Scientist: The target is the antibiotic biosynthesis monooxygenase from Variovorax.

Target sequence: MIIVTGHAIAREGADEAMQKLAVEHVLRSRAEPGCVSHEVCRDVQQPQRFVFVERWRDMAALQAHFQVEASRQFAKSMAQLSDGRPEMAIYQAEAVKLA

Starting nanobody, numbered sequentially along the chain: QVQLVESGGGLVQAGGSLRLSCAASGSISSIVVIGWYRQAPGKQREVVATSFRDGSTSYADSVKGRFTISRDNDKNTVDLQMNNLKPEDTADYYCRAGAISGTLKAYEYWGQGTQVTVSS

A model of the two together, with the target as the first chain:
């Protein structure tokens, strides 16, 4: 399983526009083959900070996601609305069971 | 509020065809994505085909070239044409819509499903 974490800080006055783009992106991404989950949250301690958590079946599914034109436009729009550079990290992961 | 009603499921021989239809009603202008999912017994639910508001489509690798999703905005329907059906296509098929309200809230809606059985 592939886990993706992402972070973006909305510049002053941009958080509503960022929320709209983020919600649209999540709904589109959830409908892609191999998307296990895709979520966006606002950081309660830093409300301008948006946090993405994604799970993809494999790297091929994530790579196909990066080729979606709407996802490419989302990345460009997010960069324009952000204070600083949006961040992303990609992990190869396996679920760990306790007990 | 959006309601989704599927139709067109049934029993078909391998190599045959079926056309599923999903009729959407209610606040349909809020829909940003709509598509078809399936769940076979004992398996995870998976996306089959998706229609995006911008007119683009996507397909699971297992159905590419055999299934075609189409949208009719006048009838508010999303159809799945399934050709060259295989026994592994046997599943419950569900219509799913993602929508955004004017308050920027996201909503997901599901139909009740329609059963497709492909006999060998």

All structures here are computer models, so every effect on binding is a prediction, not a measurement.

Does changing the binder's phenylalanine 52 to tyrosine and tyrosine 107 to phenylalanine leave binding unchanged?

Colleague: Yes, it is predicted to stay about the same, so the starting design stands. In CDR2, either ring at 52 rests against the target's Arg28. In CDR3, either ring at 107 only grazes the target's Leu27.

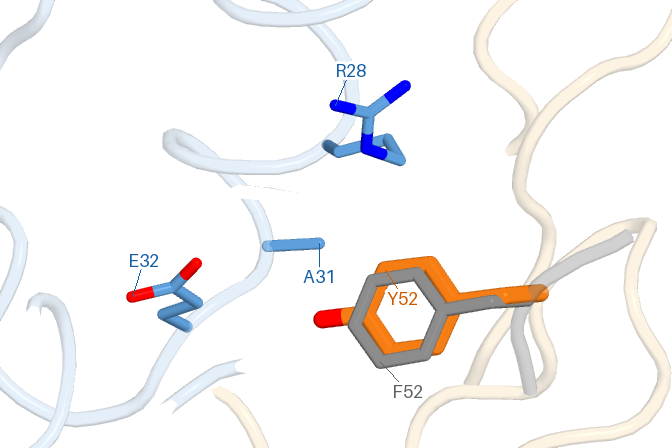
Phenylalanine 52 to tyrosine near target Arg28, Ala31 and Glu32, with the old side chain gray, the new one orange and target residues blue. Here and below, any dashes link polar atoms that lie close in one sampled model; the text goes by what most predictions agree on, which may be fewer bonds.

Scientist: Is alanine 106 to phenylalanine an improvement or a regression?

Colleague: A large predicted regression. Ala106, in CDR3, sits against the target's Leu27, while the variant has no reliable placement. The ring may be hard to accommodate in this design.

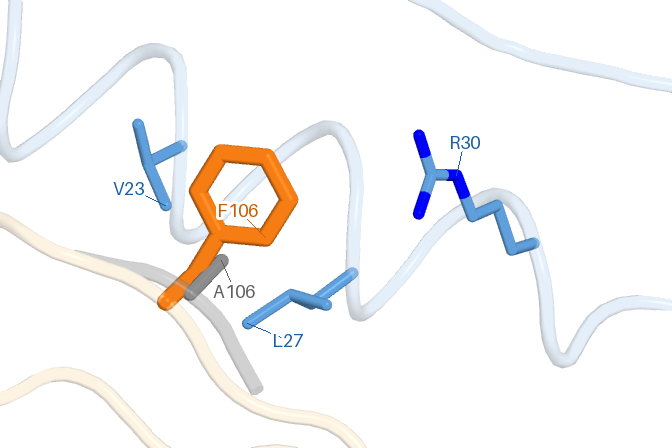
Alanine 106 to phenylalanine near target Val23, Leu27 and Arg30.

Scientist: Which way would alanine 99 to glycine with alanine 106 to aspartate move binding?

Colleague: Downward, in the prediction. Position 99 in CDR3 remains peripheral, and Asp106 trades contact with the target's Leu27 for a salt bridge to its Arg30. The binder shifts, gaining contacts with target Glu24 and Arg28, but its Ile100 leaves target Val23, Glu24 and Leu27. That lost packing may outweigh the gains.

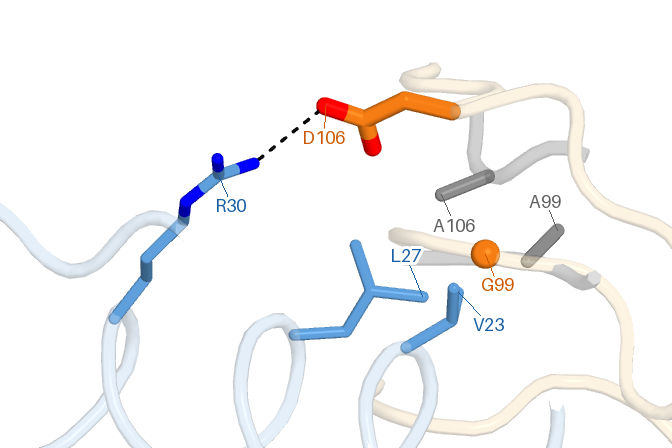
Alanine 106 to aspartate and alanine 99 to glycine near target Val23, Leu27 and Arg30.

Scientist: Is it worth changing phenylalanine 52 to glutamine, tyrosine 59 to arginine and leucine 104 to aspartate?

Colleague: Probably not; binding is predicted to fall. Originally Phe52 meets the target's Arg28, Tyr59 in CDR2 brushes its Pro33, and Leu104 in CDR3 lies against its Glu16 and Lys20. The variant's position is uncertain, and no single change can be blamed.

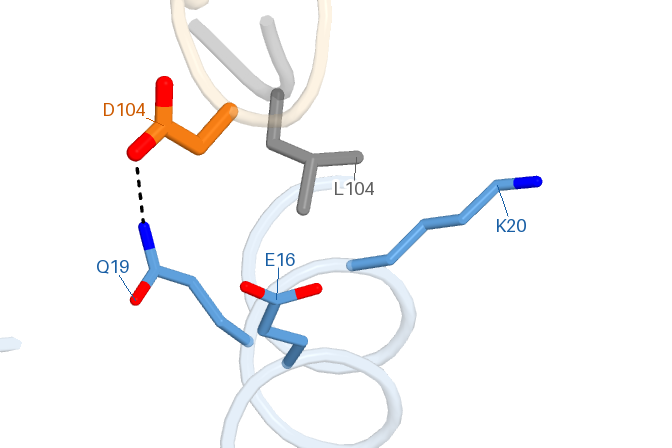
Leucine 104 to aspartate near target Glu16, Gln19 and Lys20.

Scientist: Does phenylalanine 52 to glutamine alone leave binding unchanged?

Colleague: No, predicted binding goes down. Gln52 still meets the target's Arg28, but the binder's Val33 moves from target Leu27 to Ala31, and its Thr50 loses a hydrogen bond to that alanine's backbone. A flat ring probably supports this region better than a flexible polar chain.

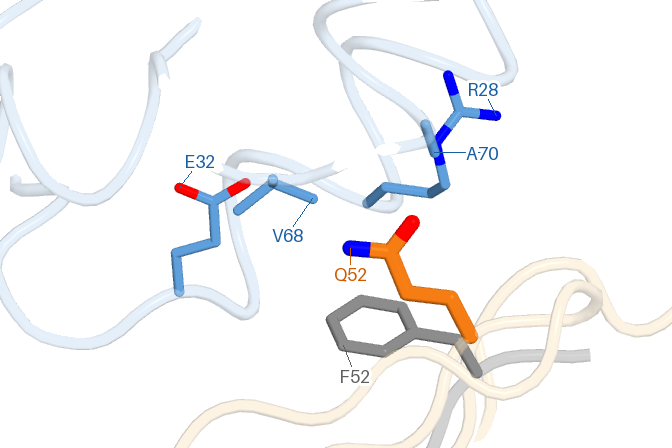
Phenylalanine 52 to glutamine near target Arg28, Glu32, Val68 and Ala70.

Scientist: Is valine 32 to alanine a step forward or back?

Colleague: Back, according to the model. Val32, in CDR1, packs against the target's Leu27. Alanine seems too short to maintain that hydrophobic contact.

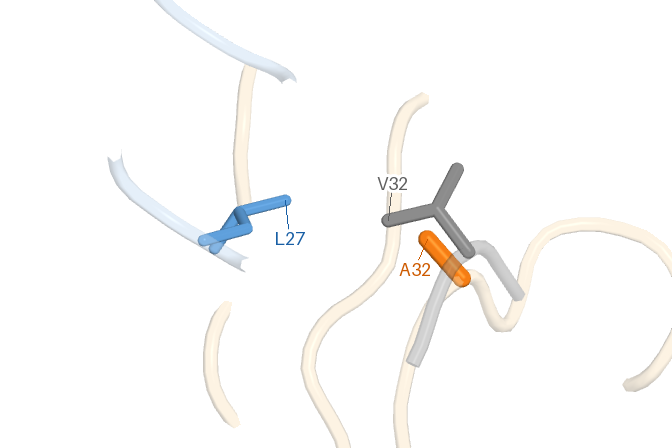
Valine 32 to alanine near target Leu27.

Scientist: Where would glycine 98 to alanine with isoleucine 100 to methionine take binding?

Colleague: Upward, as predicted, making this the best design so far. In CDR3, Ala98 packs against the target's Leu27, which glycine only skimmed. Met100 keeps target Val23 and Glu24 but exchanges Leu27 for Lys20. The binder repositions, its Arg53 forming a salt bridge with target Glu24 while its Val33 leaves Leu27. Either change could be responsible.

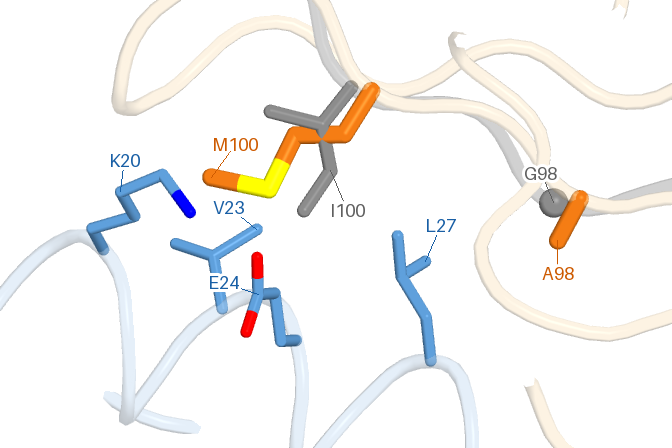
Isoleucine 100 to methionine and glycine 98 to alanine near target Lys20, Val23, Glu24 and Leu27.

Scientist: Is glutamate 108 to tyrosine worthwhile?

Colleague: Probably, yes. A gain is predicted, and we keep it. Glu108, in CDR3, originally paired with the target's Arg30 but has no lasting contact in the shifted arrangement. Tyrosine covers the target's Leu27 and hydrogen bonds to Arg30. Offering both a ring and a polar group apparently outweighs losing the binder's Arg53 salt bridge.

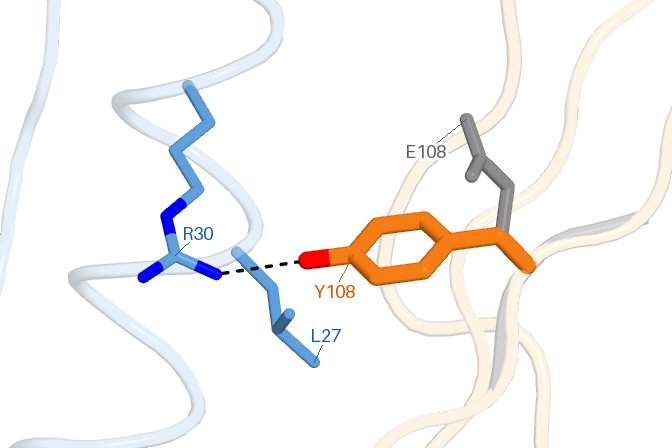
Glutamate 108 to tyrosine near target Leu27 and Arg30.

Scientist: Does binding hold steady with alanine 99 to phenylalanine, methionine 100 to aspartate and leucine 104 to glutamine?

Colleague: No, it is predicted to drop sharply, with no dependable binding arrangement. Ala99 and Leu104 touch the target only lightly beforehand, whereas Met100 lies along its Lys20, Val23 and Glu24. Aspartate could forfeit that packing and repel Glu24, though this step cannot separate the changes.

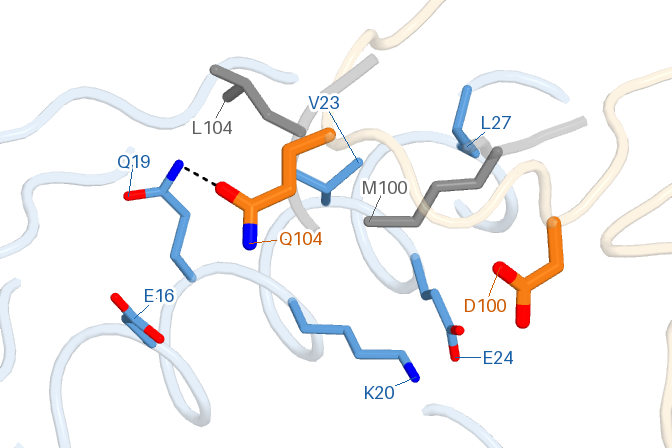
Methionine 100 to aspartate and leucine 104 to glutamine near target Glu16, Gln19, Lys20, Val23, Glu24 and Leu27.

Scientist: Is serine 58 to methionine better or worse than the best design so far?

Colleague: Better, by prediction, and it carries forward. Ser58, in CDR2, hardly reaches the target's Pro33. Methionine spans its Glu32, Pro33 and Ala64, probably burying more surface. The binder's Ala60 leaves Pro33, while its Asp61 gains a salt bridge to target Arg57.

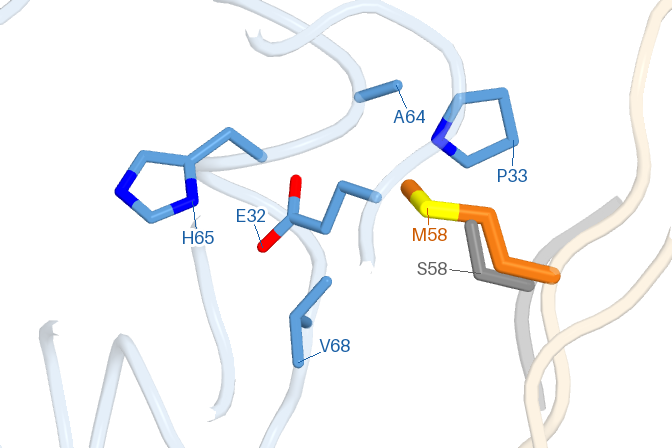
Serine 58 to methionine near target Glu32, Pro33, Ala64, His65 and Val68.

Scientist: In what direction, if any, would returning methionine 100 to isoleucine move binding?

Colleague: Downward, the model says. Isoleucine contacts the target's Val23 and Leu27 but gives up Lys20 and Glu24. Methionine's longer, unbranched chain seems better suited to lying along this helix.

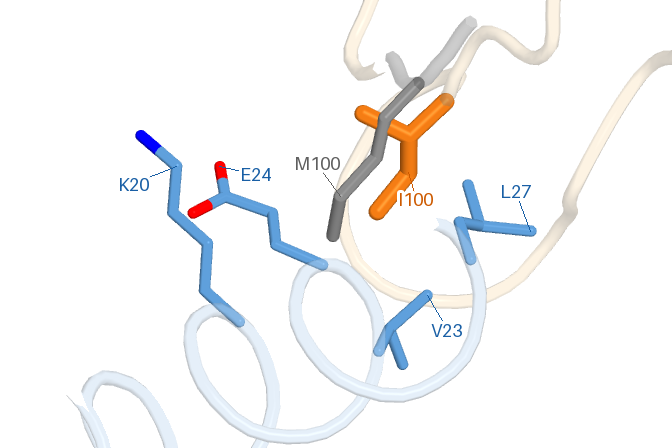
Methionine 100 to isoleucine near target Lys20, Val23, Glu24 and Leu27.

Scientist: Would aspartate 54 to glutamate pay off?

Colleague: Not for binding; little change is expected, so Asp54 stays. The longer CDR2 side chain turns glancing contact with the target's Glu69 and Ala70 into packing and hydrogen bonds to Ala70's backbone. The contacts don't explain why this brings no gain.

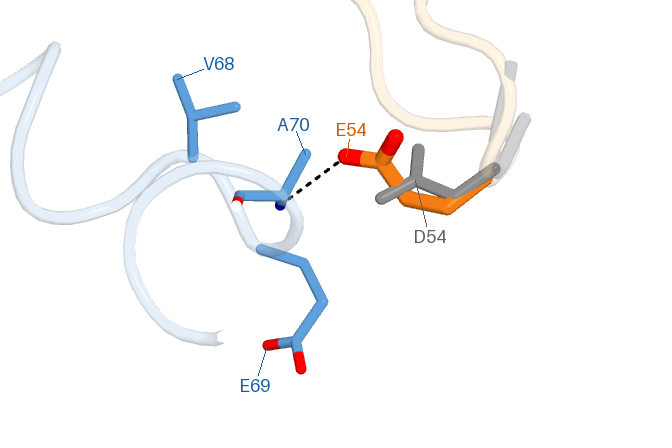
Aspartate 54 to glutamate near target Val68, Glu69 and Ala70.

Scientist: Does alanine 106 to valine leave binding where it is?

Colleague: Yes, predicted binding is much the same, and alanine remains. Both side chains rest on the target's Leu27. The binder's Thr103 adds a hydrogen bond to target Glu16, without evident benefit.

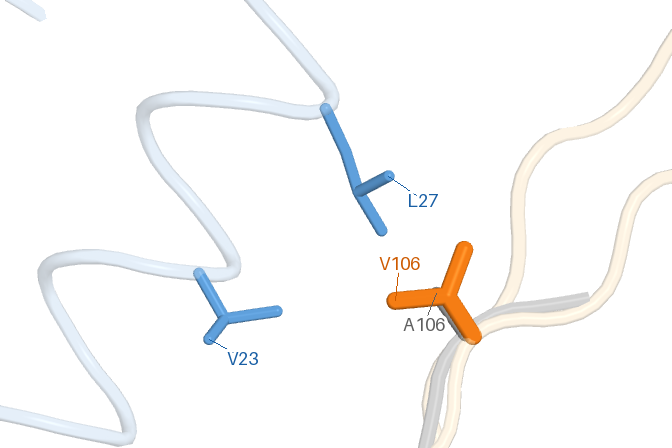
Alanine 106 to valine near target Val23 and Leu27.

Scientist: Is alanine 98 to lysine a gain or a loss?

Colleague: A large predicted loss. Ala98 sits against the target's Leu27, and the lysine variant finds no convincing placement. A long, charged chain probably fits poorly against that hydrophobic residue.

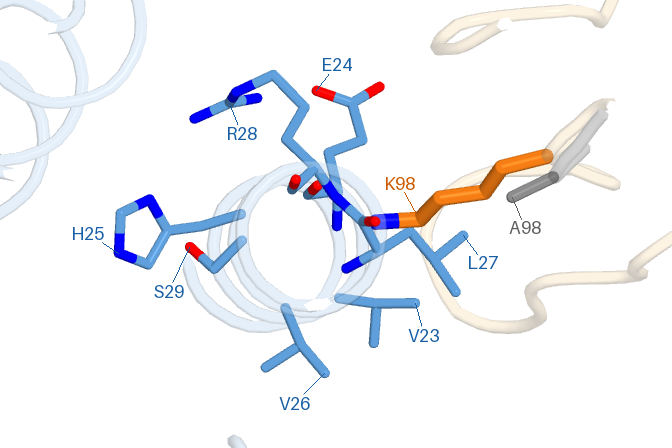
Alanine 98 to lysine, overlaid on the earlier design's pose, near target Val23 through Ser29.

Scientist: How would threonine 103 to serine shift binding?

Colleague: It is predicted to stay put, so we retain threonine. Both residues at this CDR3 position hydrogen bond to the target's Gln19 and lean on its Lys20, suggesting the methyl group is dispensable.

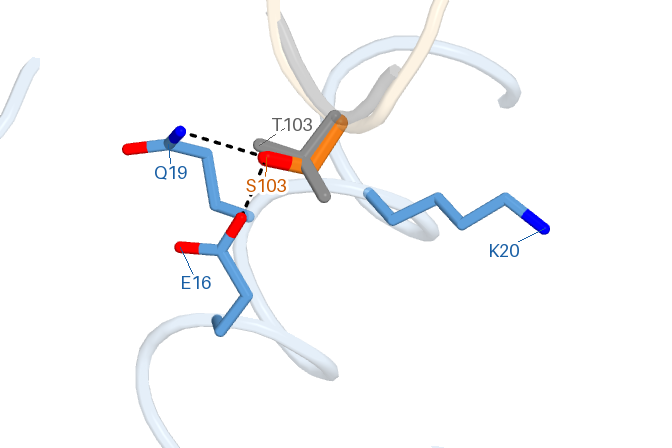
Threonine 103 to serine near target Glu16, Gln19 and Lys20.

Scientist: Is alanine 106 to tyrosine worth making?

Colleague: Not for binding, which is expected to stay level, so it isn't kept. Tyrosine maintains contact with the target's Leu27 and adds a hydrogen bond to its Arg30. Size alone therefore cannot explain the earlier phenylalanine result; the hydroxyl or the intervening changes may matter.

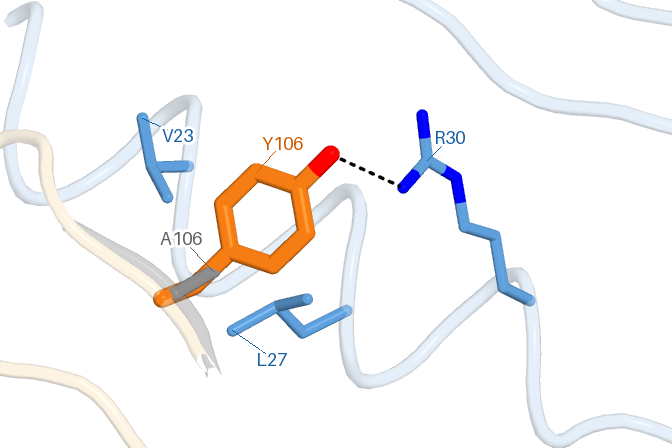
Alanine 106 to tyrosine near target Val23, Leu27 and Arg30.

Scientist: Is binding unaffected by phenylalanine 52 to tyrosine, alanine 99 to asparagine and methionine 100 to arginine?

Colleague: No, it falls steeply in the prediction. Tyr52 gains a hydrogen bond to the backbone of target Arg28 but loses Val68, which Phe52 now reaches. Asn99 stays marginal. Arg100 keeps only target Val23, losing Lys20 and Glu24, and the salt bridge to target Arg57 disappears. Replacing methionine is a plausible cause, though it isn't isolated.

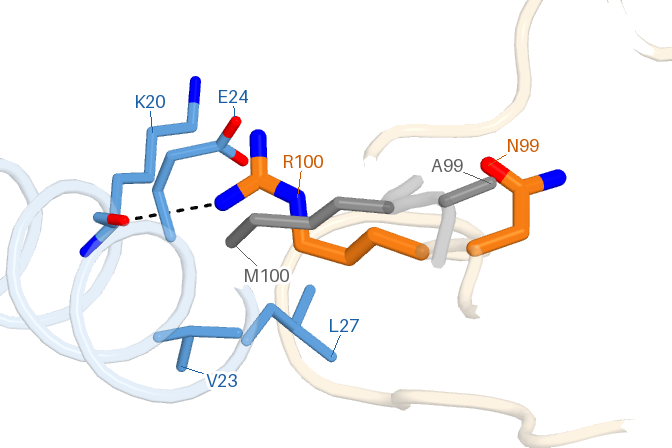
Methionine 100 to arginine and alanine 99 to asparagine near target Lys20, Val23, Glu24 and Leu27.

Scientist: Do serine 56 to glutamate, alanine 98 to glycine and alanine 106 to glycine make an improvement or a regression?

Colleague: A predicted improvement, and all are kept. In CDR2, Ser56 has no stable contact, whereas Glu56 lies against the target's Val68 and hydrogen bonds to its Glu69 backbone. The glycines loosen their hold on target Leu27, which the binder's Val33 regains. The binder's Leu104 settles against target Glu16 and makes a backbone hydrogen bond to Gln19, while the Thr103 bond to Gln19 and the salt bridge to target Arg57 go. The credit belongs to the combination.

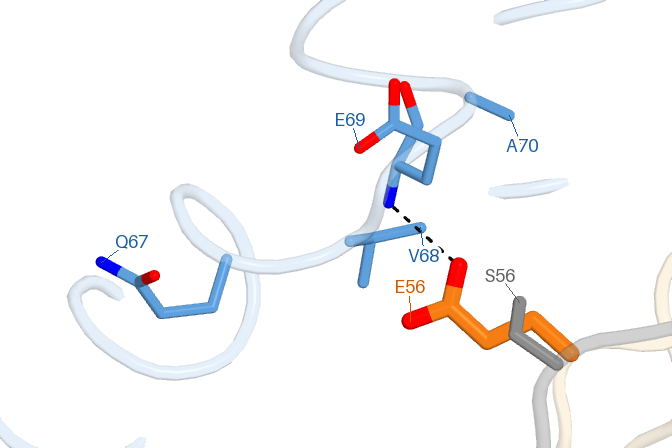
Serine 56 to glutamate near target Gln67, Val68, Glu69 and Ala70.

Scientist: Which design is best overall?

Colleague: That one. It differs from the start by Glu56, Met58, Met100, Gly106 and Tyr108, and is predicted to bind far better, with a confidently modelled interface.

Final sequence: QVQLVESGGGLVQAGGSLRLSCAASGSISSIVVIGWYRQAPGKQREVVATSFRDGETMYADSVKGRFTISRDNDKNTVDLQMNNLKPEDTADYYCRAGAMSGTLKGYYYWGQGTQVTVSS

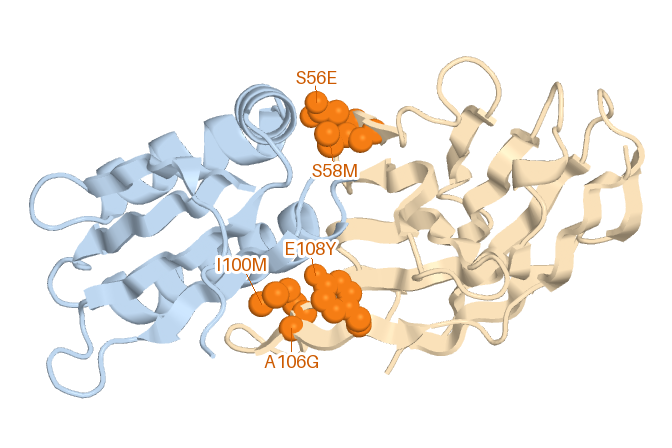
The final complex, with the target pale blue, the binder pale orange and side chains that differ from the start as orange spheres.

Scientist: What does this target want from a binder?

Colleague: The predictions favor covering the target helix around Leu27 with nonpolar surface. On the binder, that means valines at 32 and 33, methionine at 100 along target Lys20, Val23 and Glu24, and tyrosine at 108 across Leu27 and Arg30. Binder Thr103 and Leu104 extend the contact toward target Glu16.

In CDR2, they favor an aromatic ring at 52 against target Arg28 and methionine at 58 over target Glu32 and Pro33. Binder Thr50 and Glu56 supply hydrogen bonds to the target's backbone, though Glu56 appears only in combination.

They favor keeping binder position 98 small, while 106 is more permissive in later designs. They argue against shortening Val32, putting glutamine at 52 and, less certainly, placing a charge at 100. An extra hydrogen bond or salt bridge does not by itself promise better predicted binding, especially when packing is lost.